# Nanobody substitutions against a dihydroneopterin aldolase/epimerase domain-containing protein

The target was a dihydroneopterin aldolase/epimerase domain-containing protein from Pseudomonadota.

Target sequence: MNAQAYIELRDLSLKTQIGTYGIHDTKPKVHLLDITLGIDANQVLISSDAMVHIFDYDPLIAEIDRLAQDGHYETQERLMTRIACACVVYSEIKTIELCLRKAPVHNDSGSLGVRLLLNEASTNHLRNSALPKPHQN

Starting nanobody, numbered sequentially along the chain: QVQLVESGGGLVQAGGSLRLSCAASGYTSDIFIMGWYRQAPGKERELVAGIIWSSGRTYYADSVKGRFTISRDNAKNTVYLQMNSLKPEDTAVYYCAAKTYDDIDSAYWGQGTQVTVSS

The predicted pose of the binder on its target:
């Protein structure tokens, strides 16, 4: 089977402090995260209704919230890097797409985001950087 | 900065058991993965077992699956490796390792503890 499967998290509001803003700067009111995680289709096409057959993403979401509140970030890219690291520890995750955006950014309007797309090769490269982990136990 | 100190190595007969400990100190809240690696003479360092800090999920090399168990004690910032049914092939220096969010290109390593399994 060549089916594609994804876990998608849309519009997650993060309680985070990113950037330094002067008196004349537009300061964002929200920080929003989208995540798309590529997974094996067998994690969706399950044989019975049980958690043992699927990826449990609740610990990942909790860790993302913790990282968002873990001090002050100068850049969106730094928080995104930490989120990507939190994702790659789970071997079920084959690909990762992240978009972290802030709003408003100009004249009390607009949003500005950074989007990161890790294909299977780059996801595995990040997963195995410095401290290699075997492919699924 | 994180410091890792291993203990519990030694000489044991085949079929026996040992329990390794790794105590972490420093900025331990930034750790997201810890594990055990081993290196036999003339061989590459290889994974033995790991634990994902946020979830507690564990993973193992195929060669130790069912014989070794990794666990943690969050109150003591300590990771354990219970090694059962030991074989001479398990003889190696065992290293504790940790990865933190502060540098994605490097890991922290302990100094290692020798495990020798006699036949």
């Amino acid at each position: 089977m060549n089916a594609q499967a994804y876990i998608e998290l849309r519009d997650l509001s993060l309680k985070t402090q990113i950037g330094t803003y002067g008196i004349h700067d537009t300061k964002p009111k929200v920080h929003l995260l989208d995540i798309t995680l590529g997974i094996d289709a067998n994690q969706v096409l399950i044989s019975s209704d049980a958690m043992v057959h699927i990826f449990d993403y609740d610990p990942l979401i909790a860790e993302i919230d913790r990282l968002a509140q873990d001090g002050h970030y100068e850049t969106q890219e730094r928080l995104m890097t930490r989120i990507a690291c939190a994702c790659v520890v789970y071997s079920e995750i084959k690909t990762i797409e992240l978009c972290l955006r802030k709003a408003p950014v100009h004249n009390d309007s607009g949003s500005l985001g950074v989007r990161l797309l890790l294909n299977e090769a780059s996801t595995n490269h990040l997963r195995n950087s410095a401290l290699p982990k075997p492919h699924q136990n | 900065q994180v410091q890792l100190v291993e203990s519990g190595g030694g000489l044991v007969q085949a079929g026996g058991s040992l329990r390794l400990s790794c105590a972490a100190s420093g900025y331990t809240s930034d750790i997201f993965i810890m594990g055990w690696y081993r290196q036999a003479p003339g061989k590459e360092r290889e994974l033995v077992a790991g634990i994902i800090w946020s979830s507690g999920r564990t993973y193992y090399a195929d060669s130790v699956k069912g014989r070794f168990t990794i666990s943690r004690d969050n109150a003591k910032n300590t990771v354990y490796l219970q090694m059962n049914s030991l074989k001479p092939e398990d003889t190696a220096v065992y290293y504790c390792a940790a990865k933190t969010y502060d540098d994605i290109d490097s890991a922290y390593w302990g100094q290692g503890t020798q495990v020798t399994v006699s036949s």

All structures and binding outcomes here were computed, with no affinity measurements behind them.

## 1. p.Tyr59Met and p.Ala107Val

Binder Tyr59 (CDR2) lay against target Lys133, Pro134 and Asn137, and binder Ala107 (CDR3) against target Ala130 and Leu131. The pair was predicted to improve binding and became the working design. The pose shifted: Met59 met target Pro132, Val107 grazed target Gln136, and binder Tyr27 and Ser29 gained hydrogen bonds to target Arg82 and Asp70, respectively. The repositioning may have mattered more than either side chain's own contacts.

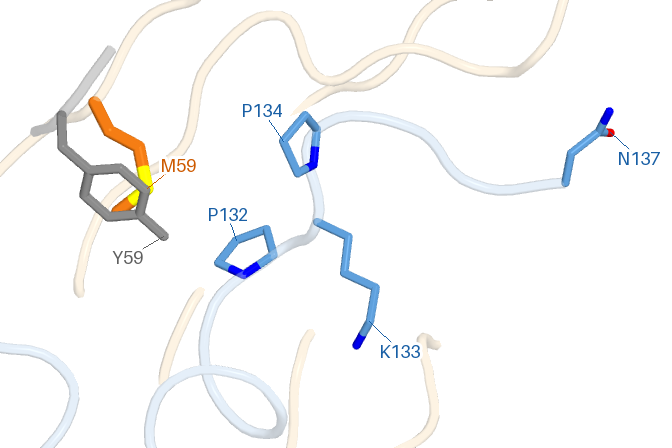
p.Tyr59Met with target Pro132, Lys133, Pro134 and Asn137; close-ups show old side chains gray, new ones orange and target residues blue. These views use one predicted model apiece and draw its polar contacts as dashes; the description keeps to bonds found in a majority of the models.

## 2. p.Tyr27Phe, p.Lys99Asp and p.Tyr101Val

Binder Tyr27 (CDR1) hydrogen-bonded to target Arg82, and binder Lys99 (CDR3) to the target's Ser129 backbone. Binder Tyr101 (CDR3) rested against target Leu67, Arg82, Cys85 and Ala86 and hydrogen-bonded to Glu63. This mutant was predicted to bind far worse and could not be placed reliably. Valine lacks tyrosine's reach and hydroxyl, a plausible cost at 101, although the charge reversal at 99 may also have contributed.

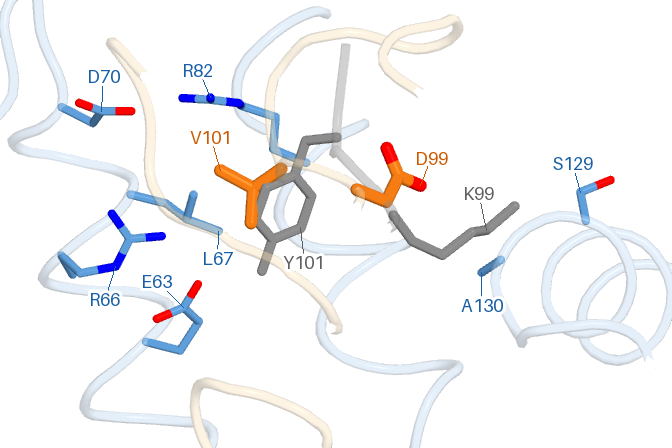
p.Tyr101Val and p.Lys99Asp, overlaid on the earlier pose, with target Glu63, Leu67, Arg82 and Ser129.

## 3. p.Ile52Gly, p.Ser54Thr and p.Asp102Gly

In the binder's CDR2, Ile52 covered target Val89 and Tyr90, while Ser54 touched target Glu63 and hydrogen-bonded to Tyr90. Binder Asp102 (CDR3) formed a salt bridge with target Arg78. The predicted effect was strongly negative, leaving no dependable pose. The glycines removed a hydrophobic side chain and a charge partner, and may have loosened both loops.

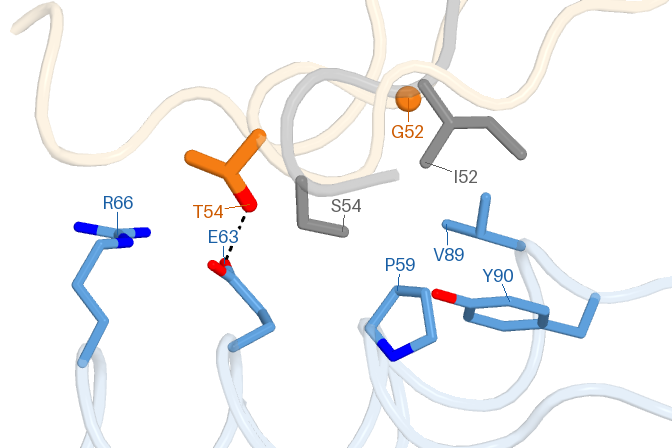
p.Ser54Thr and p.Ile52Gly with target Glu63, Val89 and Tyr90.

## 4. p.Ser54Ala and p.Met59Tyr

Binder Ser54 hydrogen-bonded to target Tyr90, and binder Met59 leaned on target Pro132. The mutant was a much poorer predicted binder. Ala54 kept only the contact with target Glu63, the restored Tyr59 merely brushed target Leu131 and Pro132, and binder Tyr27 and Ser29 lost their bonds to target Arg82 and Asp70. The reversion may have undone the earlier repositioning, but it was not tested alone.

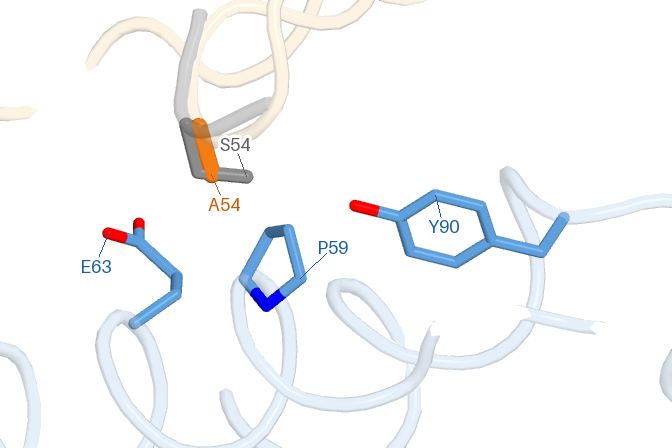
p.Ser54Ala with target Pro59, Glu63 and Tyr90.

## 5. p.Ser54Lys, p.Asp102Gln and p.Asp105Ser

Binder Ser54 sat by target Glu63 and Tyr90. In the binder's CDR3, Asp102 paired with target Arg78 and Asp105 hydrogen-bonded to target Ser129. The substitutions were predicted to impair binding severely, and the pose became uncertain. Lysine may have been too long for its site, and glutamine could not preserve the salt bridge.

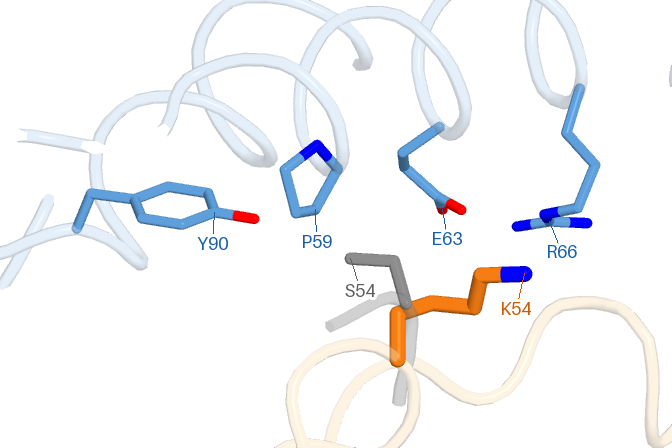
p.Ser54Lys with target Pro59, Glu63, Arg66 and Tyr90.

## 6. p.Asp30Asn, p.Phe32Leu and p.Ile104Val

In the binder's CDR1, Asp30 made a salt bridge with target Arg82, and Phe32 contacted target Val89 and Ala130. Binder Ile104 (CDR3) lay against target Cys85 and Ser129. Together the substitutions were predicted to be harmful. Asn30 held target Arg82 by a hydrogen bond only, Leu32 met target Cys85 and Val89, and Val104 made only glancing contacts. The smaller side chains perhaps fitted more loosely in this background.

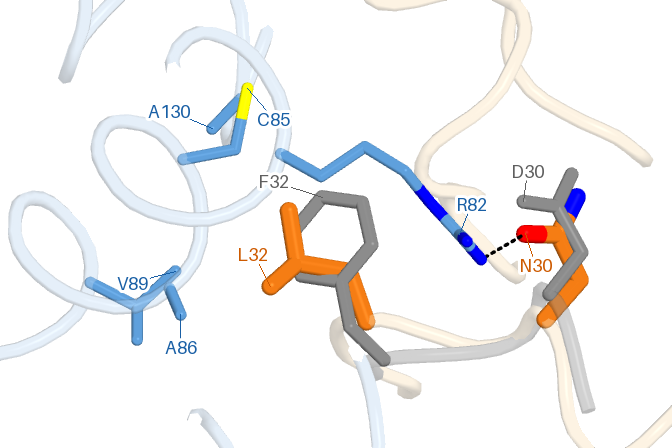
p.Phe32Leu and p.Asp30Asn with target Arg82, Cys85, Val89 and Ala130.

## 7. p.Phe32Tyr, p.Tyr101Glu and p.Val107Gln

Binder Phe32 touched target Val89 and Ala130, binder Tyr101 spanned target Glu63, Leu67 and Ala86, and binder Val107 just reached target Gln136. This mutant was predicted to bind much worse, with no trustworthy placement. Glutamate at 101 would put a negative charge near target Glu63 and give up the ring's nonpolar surface, a possible but unisolated cause.

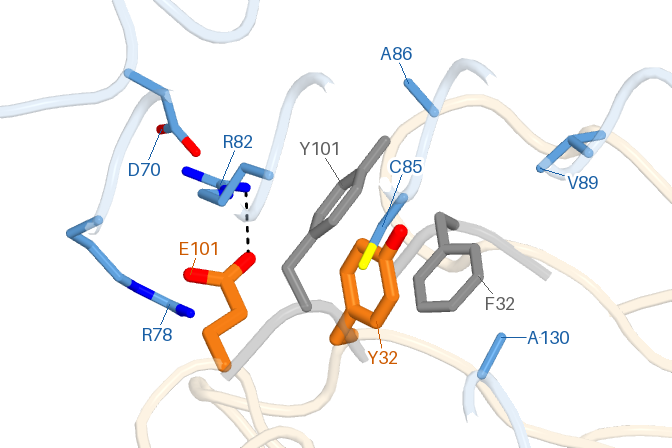
p.Tyr101Glu and p.Phe32Tyr with target Arg82, Cys85, Ala86 and Val89.

## 8. p.Phe32Leu and p.Ile104Val

Binder Phe32 contacted target Val89 and Ala130, and binder Ile104 contacted target Cys85 and Ser129. The predicted effect was negative. Leu32 again met target Cys85 and Val89, but Val104 had no consistent partner, and binder Ser29 lost its bonds to target Arg66 and Asp70. Mutant 6 therefore had not needed p.Asp30Asn to fall behind.

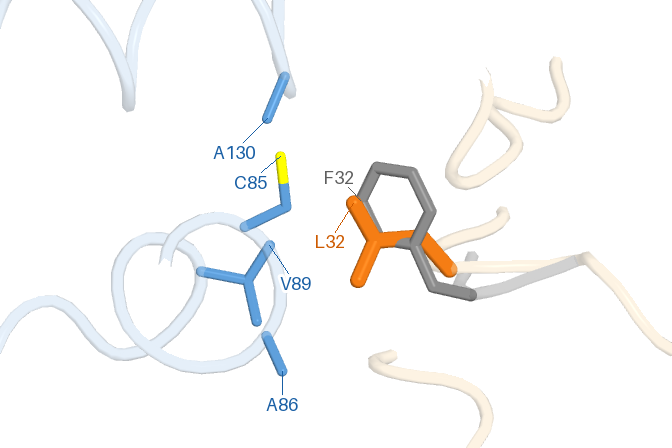
p.Phe32Leu with target Cys85, Ala86, Val89 and Ala130.

## 9. p.Ile33Arg, p.Arg57Trp and p.Ile104Val

Binder Ile33 (CDR1) rested on target Leu131 and Pro132. Binder Arg57 (CDR2) lay along target Tyr90 and formed a salt bridge with Glu92, while binder Ile104 touched target Cys85 and Ser129. The set was predicted to be very harmful, and its pose was unresolved. Putting a charge against nonpolar residues at 33 while removing a paired charge at 57 could explain this.

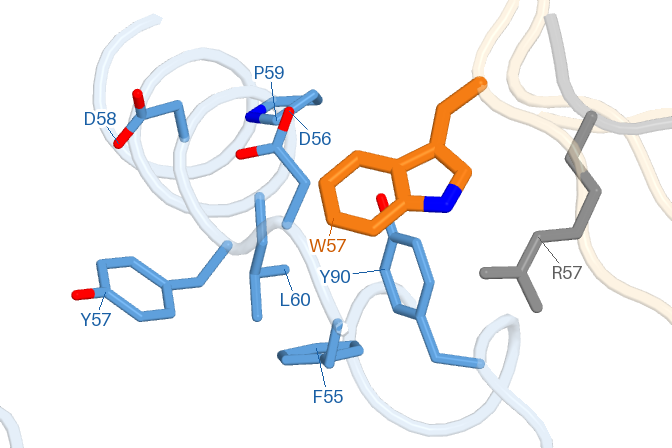
p.Arg57Trp with target Phe55, Pro59 and Tyr90.

## 10. p.Phe32Gln and p.Tyr101Ile

Binder Phe32 covered target Val89 and Ala130, and binder Tyr101 combined nonpolar contacts with a hydrogen bond to target Glu63. The result was a far poorer predicted binder without a credible pose. Glutamine is polar for that patch, and isoleucine has neither ring nor hydroxyl. Every replacement of Tyr101 had fared badly, though always alongside other substitutions.

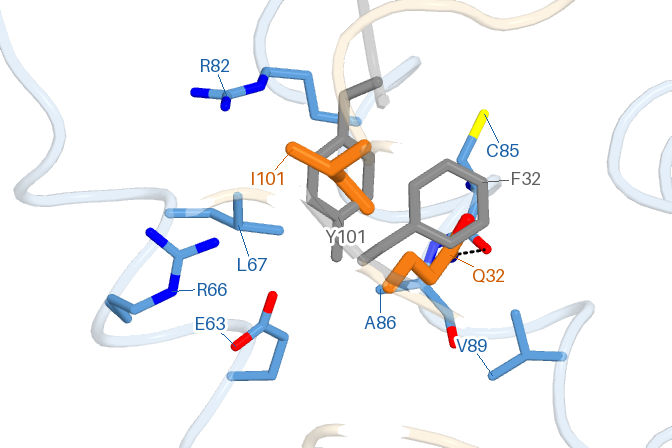
p.Tyr101Ile and p.Phe32Gln with target Glu63, Leu67, Cys85 and Val89.

## 11. p.Ile52Tyr and p.Lys99Val

Binder Ile52 contacted target Val89 and Tyr90, while binder Lys99 touched target Ala130 and bonded to the Ser129 backbone. The pair was predicted to impair binding greatly. Tyr52 kept target Val89 but lost Tyr90, and Val99 touched only target Pro132. The ring may have fitted poorly, and valine's side chain could not donate lysine's hydrogen bond.

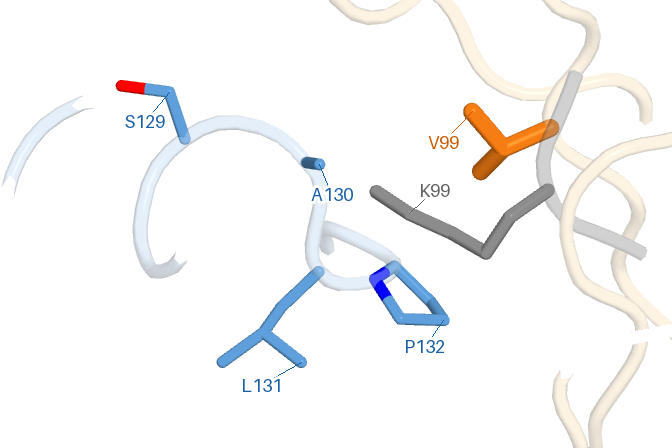
p.Lys99Val with target Ser129, Ala130, Leu131 and Pro132.

## 12. p.Tyr27Asp and p.Ser54Gly

Binder Tyr27 hydrogen-bonded to target Arg82, and binder Ser54 to target Tyr90. The pair was predicted to be roughly harmless, and the working design stayed unchanged. Asp27 found no lasting contact, and Gly54 only skimmed target Pro59 and Glu63. Both hydrogen bonds thus seemed dispensable, making the lost hydroxyl an unlikely sole explanation for mutant 4.

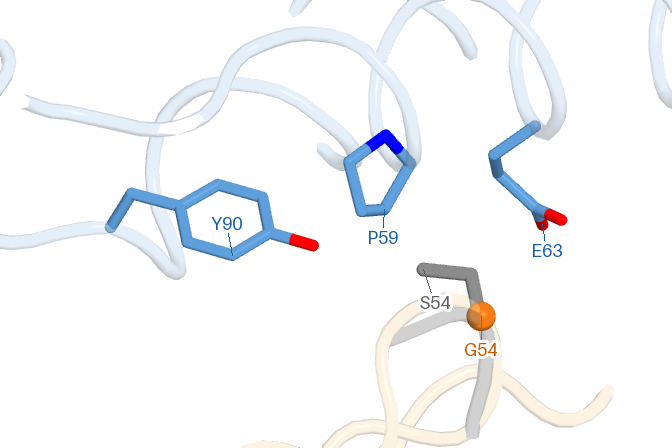
p.Ser54Gly with target Pro59, Glu63 and Tyr90.

## 13. p.Tyr27Asn, p.Ser55Asp and p.Ile104Leu

Binder Tyr27 bonded to target Arg82, binder Ser55 (CDR2) touched target Pro59 and hydrogen-bonded to Tyr90, and binder Ile104 met target Cys85 and Ser129. This mutant was predicted to bind worse. Asn27 disengaged, but Asp55 kept serine's contacts and Leu104 added target Ala130. Elsewhere, binder Ile52 lost target Tyr90 and binder Asp105 lost target Ser129, while binder Asp102 gained a salt bridge to target Arg82. These mixed changes offered no clear explanation.

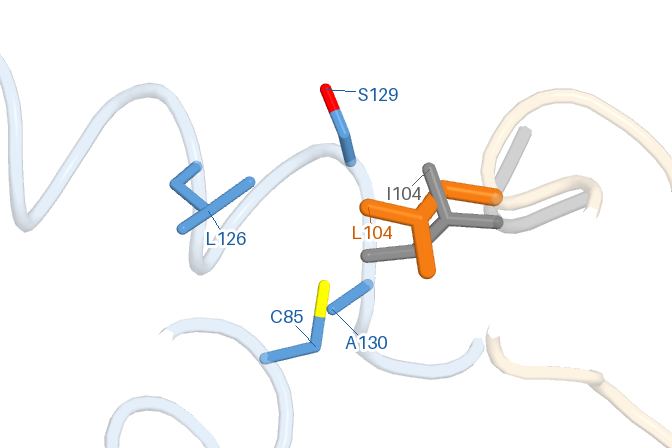
p.Ile104Leu with target Cys85, Leu126, Ser129 and Ala130.

## 14. p.Arg57Asn and p.Lys99Thr

Binder Arg57 paired with target Glu92, and binder Lys99 bonded to the target's Ser129 backbone. The predicted effect was sharply negative, and no reliable complex emerged. Both replacements were shorter and neutral, so they probably could not sustain those interactions.

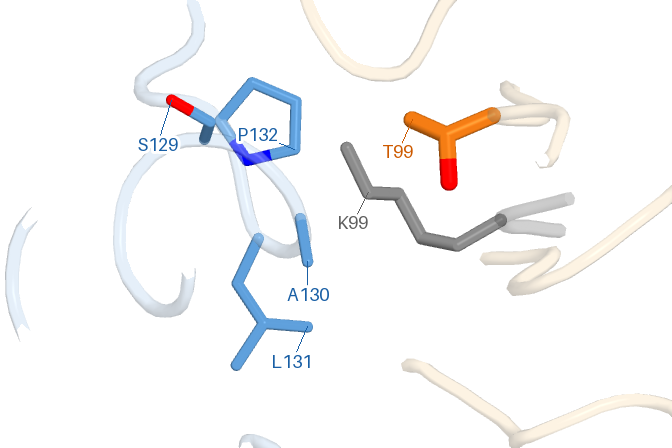
p.Lys99Thr with target Ser129, Ala130, Leu131 and Pro132.

## 15. p.Phe32Leu, p.Ile104Val and p.Val107Tyr

Binder Phe32 touched target Val89 and Ala130, binder Ile104 touched target Cys85 and Ser129, and binder Val107 grazed target Gln136. The mutant was a better predicted binder and became the working design. Tyr107 lay against target Pro132 and Gln136, hydrogen-bonding to Gln136 and the Lys133 backbone. Leu32 met target Cys85 and Val89, and Val104 settled against target Cys85, Ser129 and Ala130.

Only p.Val107Tyr separated this mutant from mutant 8, so it earned the credit in this background. Its ring and hydroxyl probably secured the target's C-terminal loop where valine fell short.

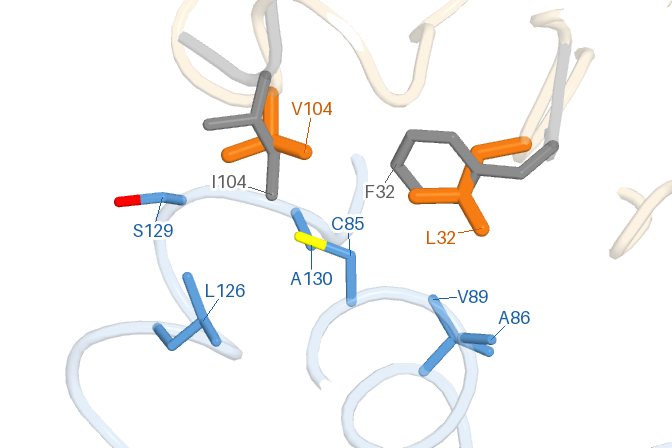
p.Ile104Val and p.Phe32Leu with target Cys85, Val89, Ser129 and Ala130.

## The final design and what the predictions favored

Mutant 15 was the best overall, carrying p.Phe32Leu, p.Tyr59Met, p.Ile104Val and p.Val107Tyr. It had a confidently modelled interface and was predicted to bind far better than the starting nanobody.

Final sequence: QVQLVESGGGLVQAGGSLRLSCAASGYTSDILIMGWYRQAPGKERELVAGIIWSSGRTMYADSVKGRFTISRDNAKNTVYLQMNSLKPEDTAVYYCAAKTYDDVDSYYWGQGTQVTVSS

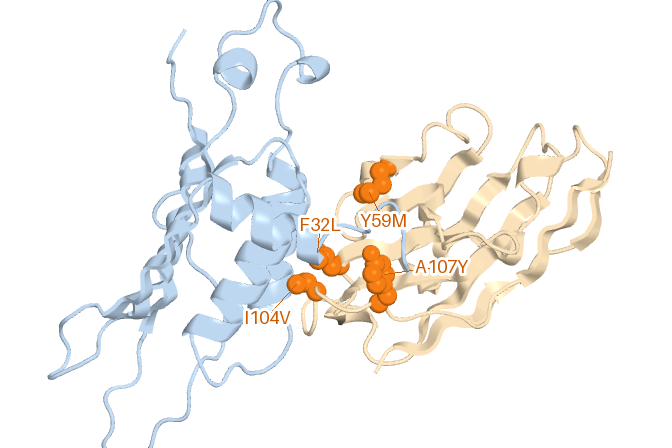
The final complex, with the target pale blue, the binder pale orange and side chains differing from the start as orange spheres.

Against the target's helical patch around Cys85, Val89 and Tyr90, the predictions favored nonpolar side chains at binder positions 32, 52 and 104, with Tyr101 reaching across to target Glu63. Around that patch, binder Asp30, Asp102 and Arg57 complemented target Arg82, Arg78 and Glu92, respectively, and binder Lys99 reached the target's Ser129 backbone. The target's C-terminal loop suited nonpolar Ile33 and Met59 in the binder and, on the clearest evidence, tyrosine at 107. Binder Tyr27 appeared expendable, and position 54 tolerated serine or glycine.

The predictions argued against replacing binder Tyr101 or Lys99, removing the charges at 57 or 102, putting polar groups at 32 or 33, and changing the size of Ile52 drastically, although these warnings all came from combined substitutions. Leu32 and Val104 were favored only in the company of Tyr107.